Scientist: The target is a Vibrio transcriptional regulator of the TetR/AcrR family. Its site is a mostly helical surface mixing acidic and hydrophobic side chains, and our starting design is a 65-residue minibinder.

Target sequence: MRVSKQQAEANRAHIVETSAKLFREKGYNGIGVADLMAQAGFTAGGFYKNFASKTDLMVEATALCFEQSKQNNTTLDKEAFITQYLSPKHRDNTGTGCVFAALSHDAARQEDSVKTLFENGLETFIQSLGANNAAEREQNIALFSQMVGAITLARSCPENSPLADEILTACLHQILGEEKSSESSVTDEE

Starting binder: MKEEPFTIPTLKYVFRYEASAFKDQLSFAEGGGDSERAAEVNRRFAAYLEKIAAYFREAEKAEEQ

The two are predicted to dock like this:
Amino acid sequence: MRVSKQQAEANRAHIVETSAKLFREKGYNGIGVADLMAQAGFTAGGFYKNFASKTDLMVEATALCFEQSKQNNTTLDKEAFITQYLSPKHRDNTGTGCVFAALSHDAARQEDSVKTLFENGLETFIQSLGANNAAEREQNIALFSQMVGAITLARSCPENSPLADEILTACLHQILGEEKSSESSVTDEE
Amino acid sequence: MKEEPFTIPTLKYVFRYEASAFKDQLSFAEGGGDSERAAEVNRRFAAYLEKIAAYFREAEKAEEQ
Repeated sequence: MRVSKQQAEANRAHIVETSAKLFREKGYNGIGVADLMAQAGFTAGGFYKNFASKTDLMVEATALCFEQSKQNNTTLDKEAFITQYLSPKHRDNTGTGCVFAALSHDAARQEDSVKTLFENGLETFIQSLGANNAAEREQNIALFSQMVGAITLARSCPENSPLADEILTACLHQILGEEKSSESSVTDEE
Repeated sequence: MKEEPFTIPTLKYVFRYEASAFKDQLSFAEGGGDSERAAEVNRRFAAYLEKIAAYFREAEKAEEQ
């Protein structure tokens, strides 16, 4: 059956969207083209109508992950973002969660085309947190690194793990405690 | 042997995102008055443009075959 140009473009976009989710869930090397296409609702042969290689799909899906991350970050205040990030909901929804937590380890094993995307996306995210000086930028980098570490460690635990809950809670309390210490410094100025 | 180059559709897709990312980074740096970071963003963008141009030329050469 022949498909319209509009339908072919929609099919291609759906493959990229599906892959963005599945790559986060399984890693770049954890799922093959045949399975990606089946999950998107197409035959394996349909892949080569749209992409020359898995790497083409990987870089497009990765770019989409960063675009999605940008939209999510613009709607929350800092404390709400941290609380949502270190939540069981985020732990249990890898495929639609933070691309850095889901794929940074996998990206480290890929070609520079993937690593450049990650570096640029990470720089954009770090700058979006805002900093008035180098010390604040350093604090933002440390903060986000801890958040990524916490969610990554929690995800490596079995489902419903008390330790996973403890990791998320401990990191959340430490980060929010640091925020409160900054606010409470006003009490000593007299 | 011959490497498989990226295709033009893939390069266009990725370039759109990367260009937007560099634009955002420049805006953040300039909004914060961080002229050193703005200069670094410009240098990285220039290097990226050189890399992406090479990818586009490679992809066009492959399509001619």

Colleague: The structures and binding effects we discuss are all computed, not measured. Each variant mutates the best binder so far, called the reference, and is compared with it.

Scientist: Characterise the binding outcome of F6M+E18Y+F22L+Q25N. Binder loop residue F6 lies against target T55, D56, V59 and S113. In helix 1, E18 and Q25 hydrogen-bond to target N120, which F22 also touches.

Colleague: Predicted binding is greatly impaired. No reliable bound arrangement emerges. Disturbing several partners of target N120 may be costly, but no single mutation can be blamed.

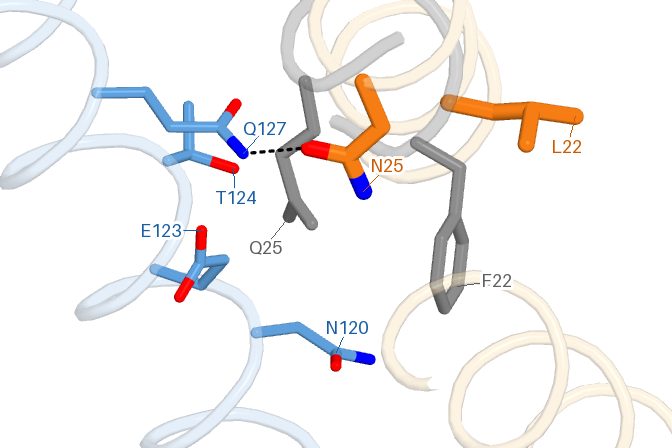
Q25N and F22L near target N120, E123 and T124, with old side chains gray, new ones orange and target residues blue. These views use one predicted model apiece and draw its polar contacts as dashes; a bond that most other predictions lack is treated as absent in the text.

Scientist: In binder helix 1, Y13 touches target E60 and A63, Y17 touches target A63, F66 and L117, and E18 and Q25 bond to target N120. Would you expect Y13R+Y17F+E18N+Q25N to destabilise the complex?

Colleague: No, it is predicted to be stabilised, and this becomes the reference. R13 forms salt bridges with target E60 and E67, while F17 nestles against target F66, L117, N120 and G121. N18 and N25 hydrogen-bond to target N120 and Q127, respectively. Matching the acidic patch with a positive charge plausibly helps, though the mutations are not separated.

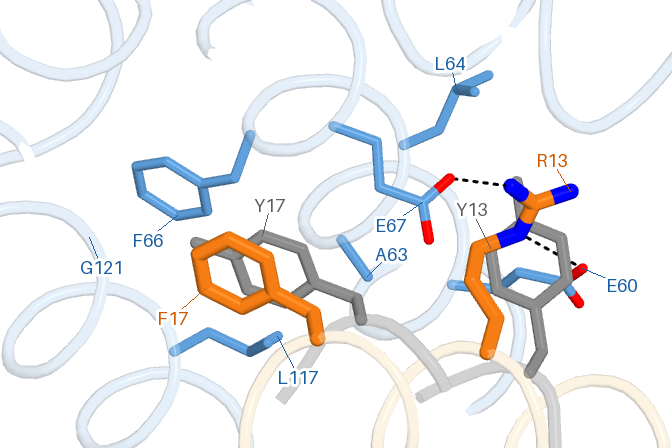
Y17F and Y13R near target E60, F66, E67 and L117.

Scientist: Binder N25 rests against target E123 and bonds to target Q127. Is N25D likely to make the binder stickier?

Colleague: No, it is predicted to be far less sticky, with no dependable placement. Aspartate is similar in size but negative, so repulsion from target E123 is a likely cause.

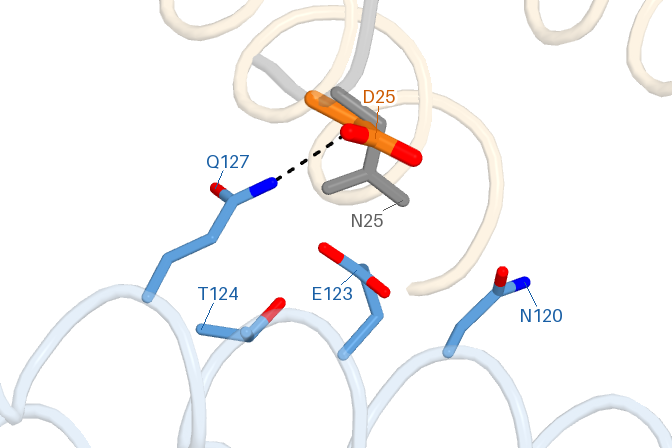
N25D near target E123 and Q127.

Scientist: Determine whether binding rises after E4A+F6M+F22I+F28W. Binder loop residue E4 hydrogen-bonds to target T55, which F6 also touches. In helix 1, F22 meets target N120 and F28 meets target Q127.

Colleague: No, predicted binding falls sharply. Alanine cannot keep that side-chain hydrogen bond, but the structure is too uncertain to reveal the cause.

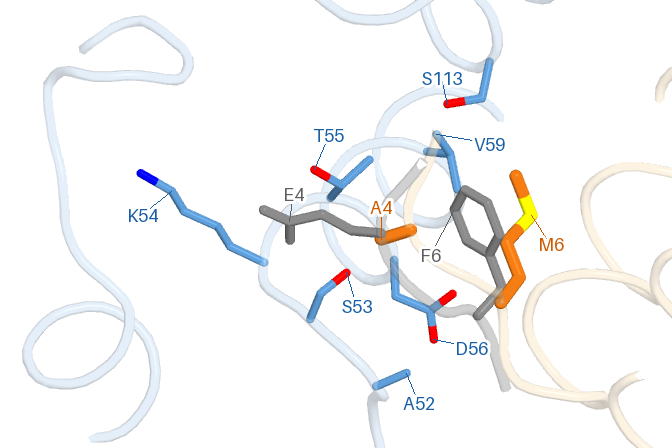
F6M and E4A near target T55, D56 and V59.

Scientist: Does F22Y, at the ring touching target N120, strengthen binding?

Colleague: Yes, it strengthens predicted binding and is carried forward. Y22 still touches target N120, with no new hydrogen bond. Contacts shift around binder E3 and E4, but nothing clearly explains the gain.

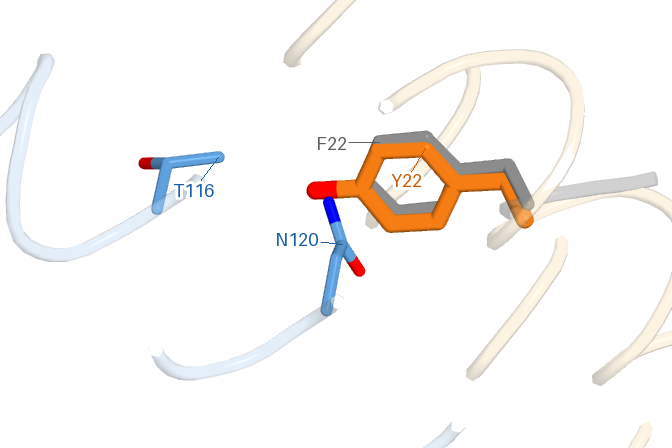
F22Y near target T116 and N120.

Scientist: Binder loop residue T7 hydrogen-bonds to target R12 and D56. Binder R13 and R16 form salt bridges with target E67, as does helix 2's R44 with target E119. Can I order T7H+R13V+R16A+R44Y without worrying about losing binding?

Colleague: No, binding is expected to drop steeply, and no clear docking remains. Removing three arginines that face glutamates probably contributes.

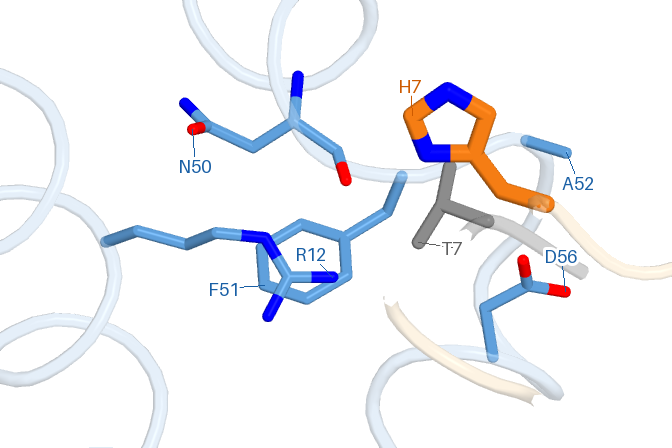
T7H near target R12, A52 and D56.

Scientist: Characterise the outcome of T10R+R13H+V14M+Y48N. In helix 1, T10 hydrogen-bonds to target R12, D56 and E60, R13 bridges target E60 and E67, and V14 touches target V59 and L117. In helix 2, Y48 meets target T116.

Colleague: Modelled binding is severely impaired, leaving the new contacts uncertain. Arginine may be too long for the threonine's niche, and mostly neutral histidine is a poor salt-bridge partner.

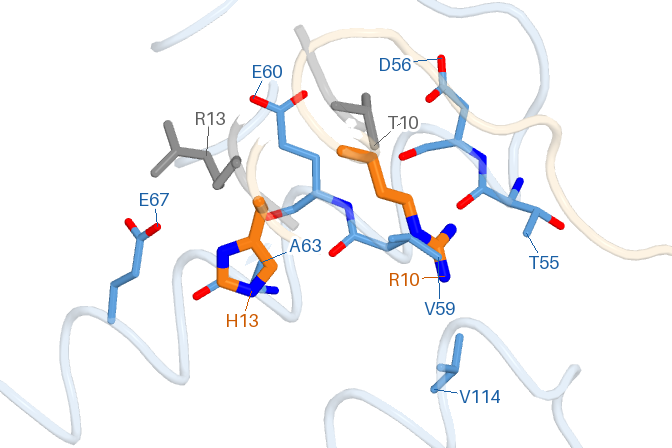
T10R and R13H, overlaid on the reference pose, near target D56, E60 and E67.

Scientist: Would R13G+S20T+A21N+K51V destabilise the complex? Besides binder R13's salt bridges, S20 bonds to target K70, A21 touches target N120, and helix 2's K51 grazes target D112.

Colleague: Yes, strong destabilisation is predicted, without a trustworthy bound structure. Glycine removes the charged side chain and tends to loosen helices, either of which could matter.

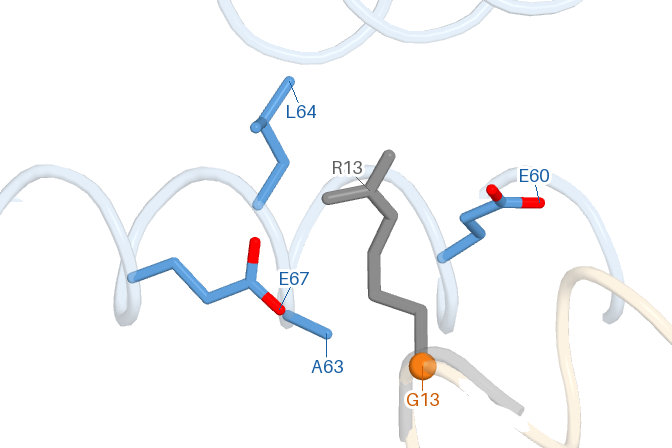
R13G, overlaid on the reference pose, near target E60 and E67.

Scientist: Is R13E+F17Y+A21M+Y22F likely to be stickier? Binder R13 pairs with the target glutamates, F17 sits against target F66 and L117, and A21 and Y22 touch target N120.

Colleague: No, it is computed to be much less sticky and finds no convincing fit. Binder E13 would probably repel those glutamates, while M21 may crowd target N120.

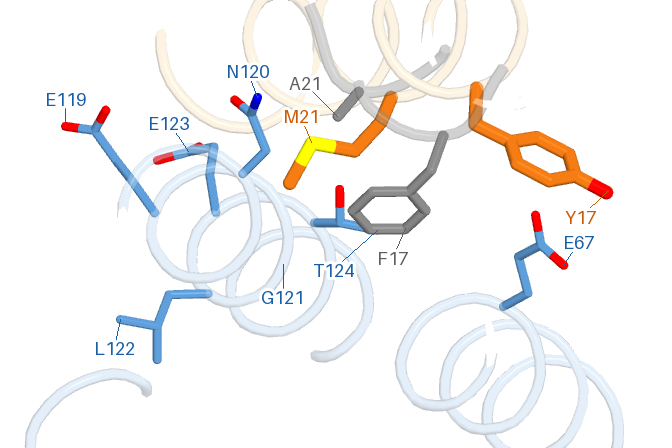
F17Y and A21M, overlaid on the reference pose, near target N120, G121 and T124.

Scientist: Determine whether binding rises after N18E+Y22F+N25Q+F28Y. Binder N18 and Y22 contact target N120, while N25 and F28 contact target Q127.

Colleague: No, predicted binding falls a long way. Yet E18 and F22 still contact target N120, Q25 hydrogen-bonds to target N120 and T124, and Y28 adds target S128. These contacts don't explain the fall. Undoing F22Y may contribute, as may the lost backbone bond from binder P5 to target S53.

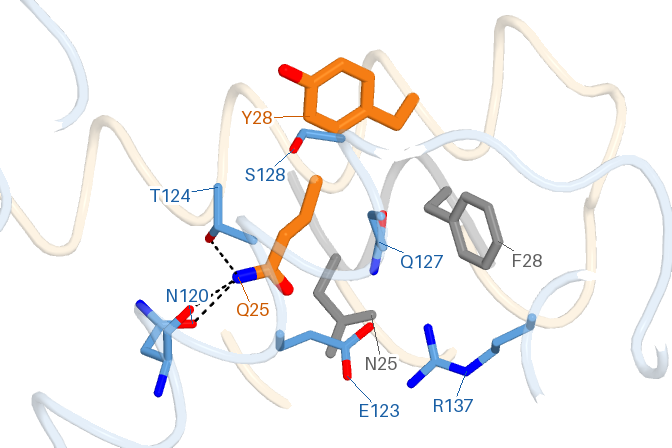
N25Q and F28Y near target N120, T124, Q127 and S128.

Scientist: Binder E4 bonds to target T55 but lies near the like-charged target E111. In helix 1, D24 pairs with target K70, F28 touches target Q127, and G32 has no lasting contact. Does E4S+D24E+F28W+G32V strengthen binding?

Colleague: Yes, modelled binding strengthens, making this the reference. S4 hydrogen-bonds to target T55 and E111, and E24 keeps the salt bridge. W28 spreads over target Q127, N133 and R137 and bonds to the backbone of target A131, while V32 only brushes that loop. Charge relief and the larger ring may outweigh two losses: binder N25's bond to target Q127 and binder R37's salt bridge with target E123.

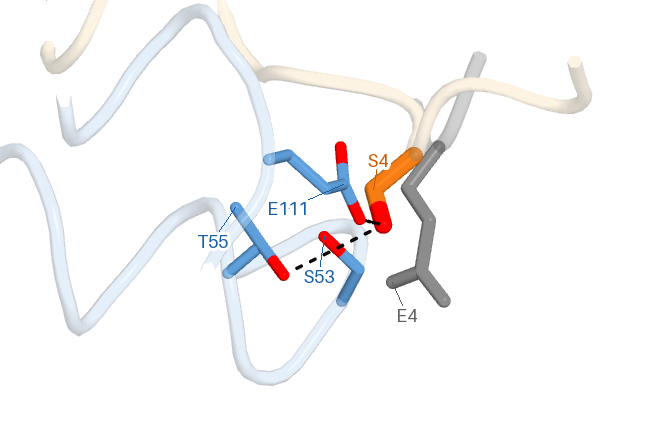
E4S near target S53, T55 and E111.

Scientist: Binder P9, early in helix 1, leans on target R12. Can I order P9L without losing binding?

Colleague: Yes, predicted binding holds about steady, and the reference keeps proline. Leucine makes the same contact, suggesting either nonpolar side chain serves.

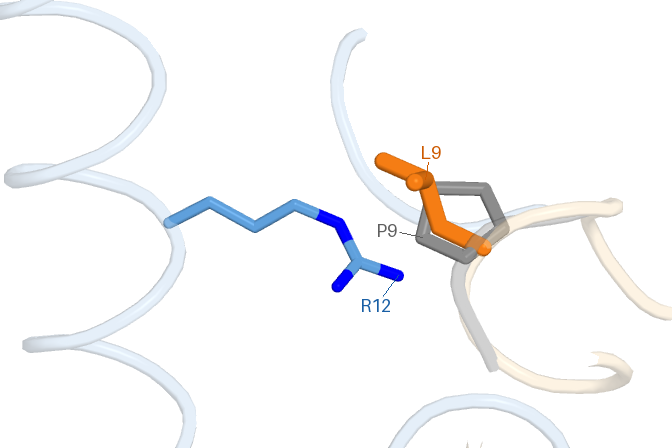
P9L beside target R12.

Scientist: Characterise the outcome of S4N+F6Y+R13H+F17M. Binder S4 bonds to target T55 and E111, F6 covers target T55 and V59, R13 bridges target E60 and E67, and F17 contacts target F66, L117, N120, G121 and T124.

Colleague: Predicted binding is impaired. N4 merely grazes target A52, although Y6 gains a hydrogen bond to target S113. H13 replaces the salt bridges with hydrogen bonds, and M17 touches only target F66 and E67. Weaker loop anchoring, charge pairing and packing could each contribute.

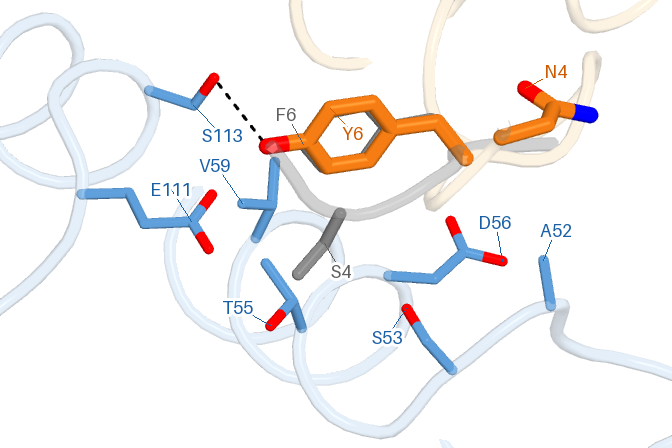
F6Y and S4N near target A52, T55, E111 and S113.

Scientist: Binder F6 contacts target T55, D56, V59 and S113. Would you expect F6L to destabilise the complex?

Colleague: No, computed stability stays about the same, and the reference is unchanged. L6 retains only target T55 and D56, while binder V14 picks up target L117. An aromatic ring seems dispensable here.

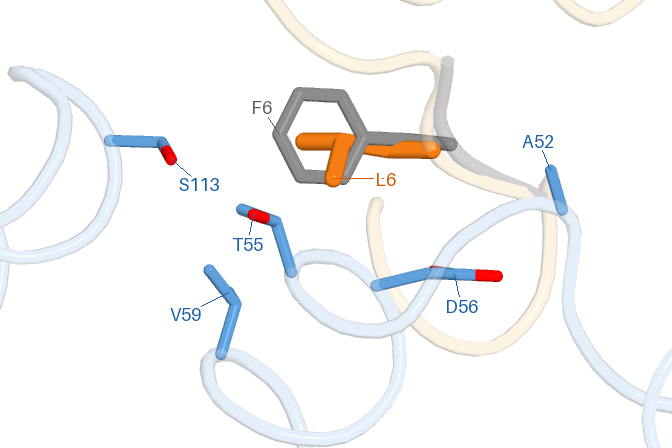
F6L near target T55, D56, V59 and S113.

Scientist: Is S4T+T7Q+T10Y+V32S likely to make the binder stickier? Binder S4 bonds to target T55 and E111, T7 and T10 both bond to target R12 and D56, and V32 skims target N132 and N133.

Colleague: No, it is predicted to be far less sticky. T4, Q7 and S32 make no persistent contact, and Y10 lies on target D56, V59 and E60 without hydrogen bonds. Binder P5 loses its contacts too, so the loop's polar network appears to come apart.

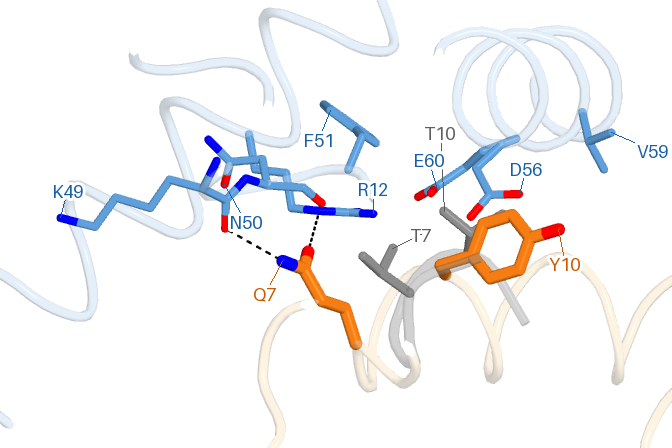
T10Y and T7Q near target R12, D56 and E60.

Scientist: Determine whether binding rises after F6P+Y22F+R37E+Y55E. Binder F6 covers target T55 and V59, and Y22 touches target N120. In helix 2, R37 sits near the like-charged target R137, and Y55 just reaches target S113.

Colleague: No, expected binding falls greatly, with no well-defined complex. Proline may distort the loop, and the favorable Y22 is lost. Any charge relief from E37 seems insufficient to compensate.

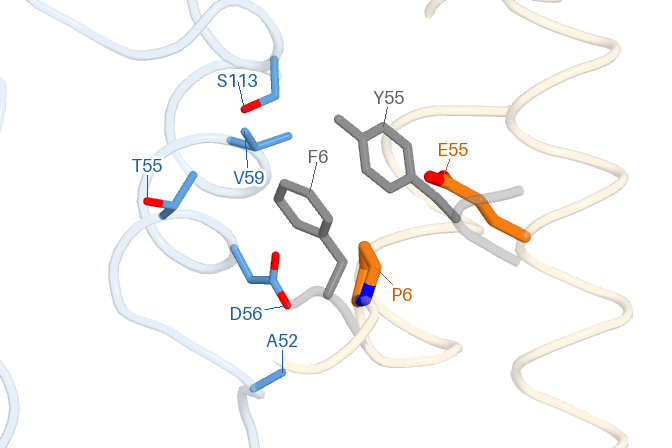
F6P and Y55E near target T55, D56 and S113.

Scientist: Which design comes out best overall?

Colleague: The one carrying E4S+Y13R+Y17F+E18N+F22Y+D24E+Q25N+F28W+G32V. It is predicted to bind far better than the start, with a confidently modelled interface.

Final binder: MKESPFTIPTLKRVFRFNASAYKENLSWAEGVGDSERAAEVNRRFAAYLEKIAAYFREAEKAEEQ

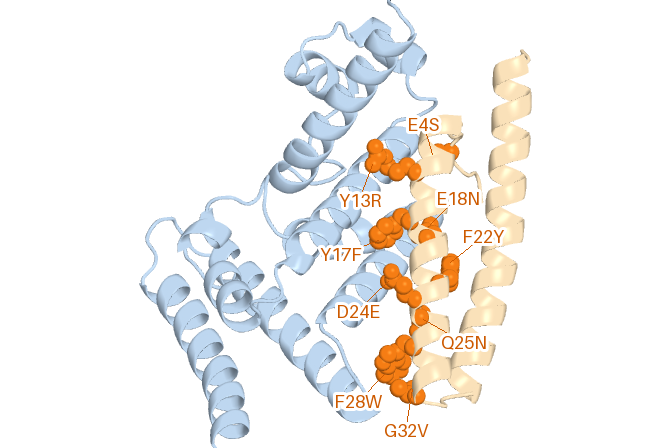
The final complex, with the target pale blue, the binder pale orange and side chains that differ from the start as orange spheres.

Scientist: What does this target want from a binder?

Colleague: The predictions favor small hydroxyl side chains in and just after the binder's opening loop: S4 for target T55 and E111, and T7 and T10 for target R12 and D56. Binder positions 6 and 9 each tolerate leucine.

Along helix 1, they favor positive R13 between target E60 and E67, hydrophobic F17 against target F66 and L117, and N18 and Y22 at target N120. Acidic E24 pairs with target K70, neutral N25 lies beside target E123, and broad W28 reaches the target loop around A131. Helix 2 adds R44 against target E119 and Y48 against target T116.

They argue against aspartate at binder position 25 and a return to phenylalanine at 22, both supported by single mutations. Losing the positive charge at 13 or enlarging 7 and 10 also looks unfavorable, though that evidence comes only from combined mutations.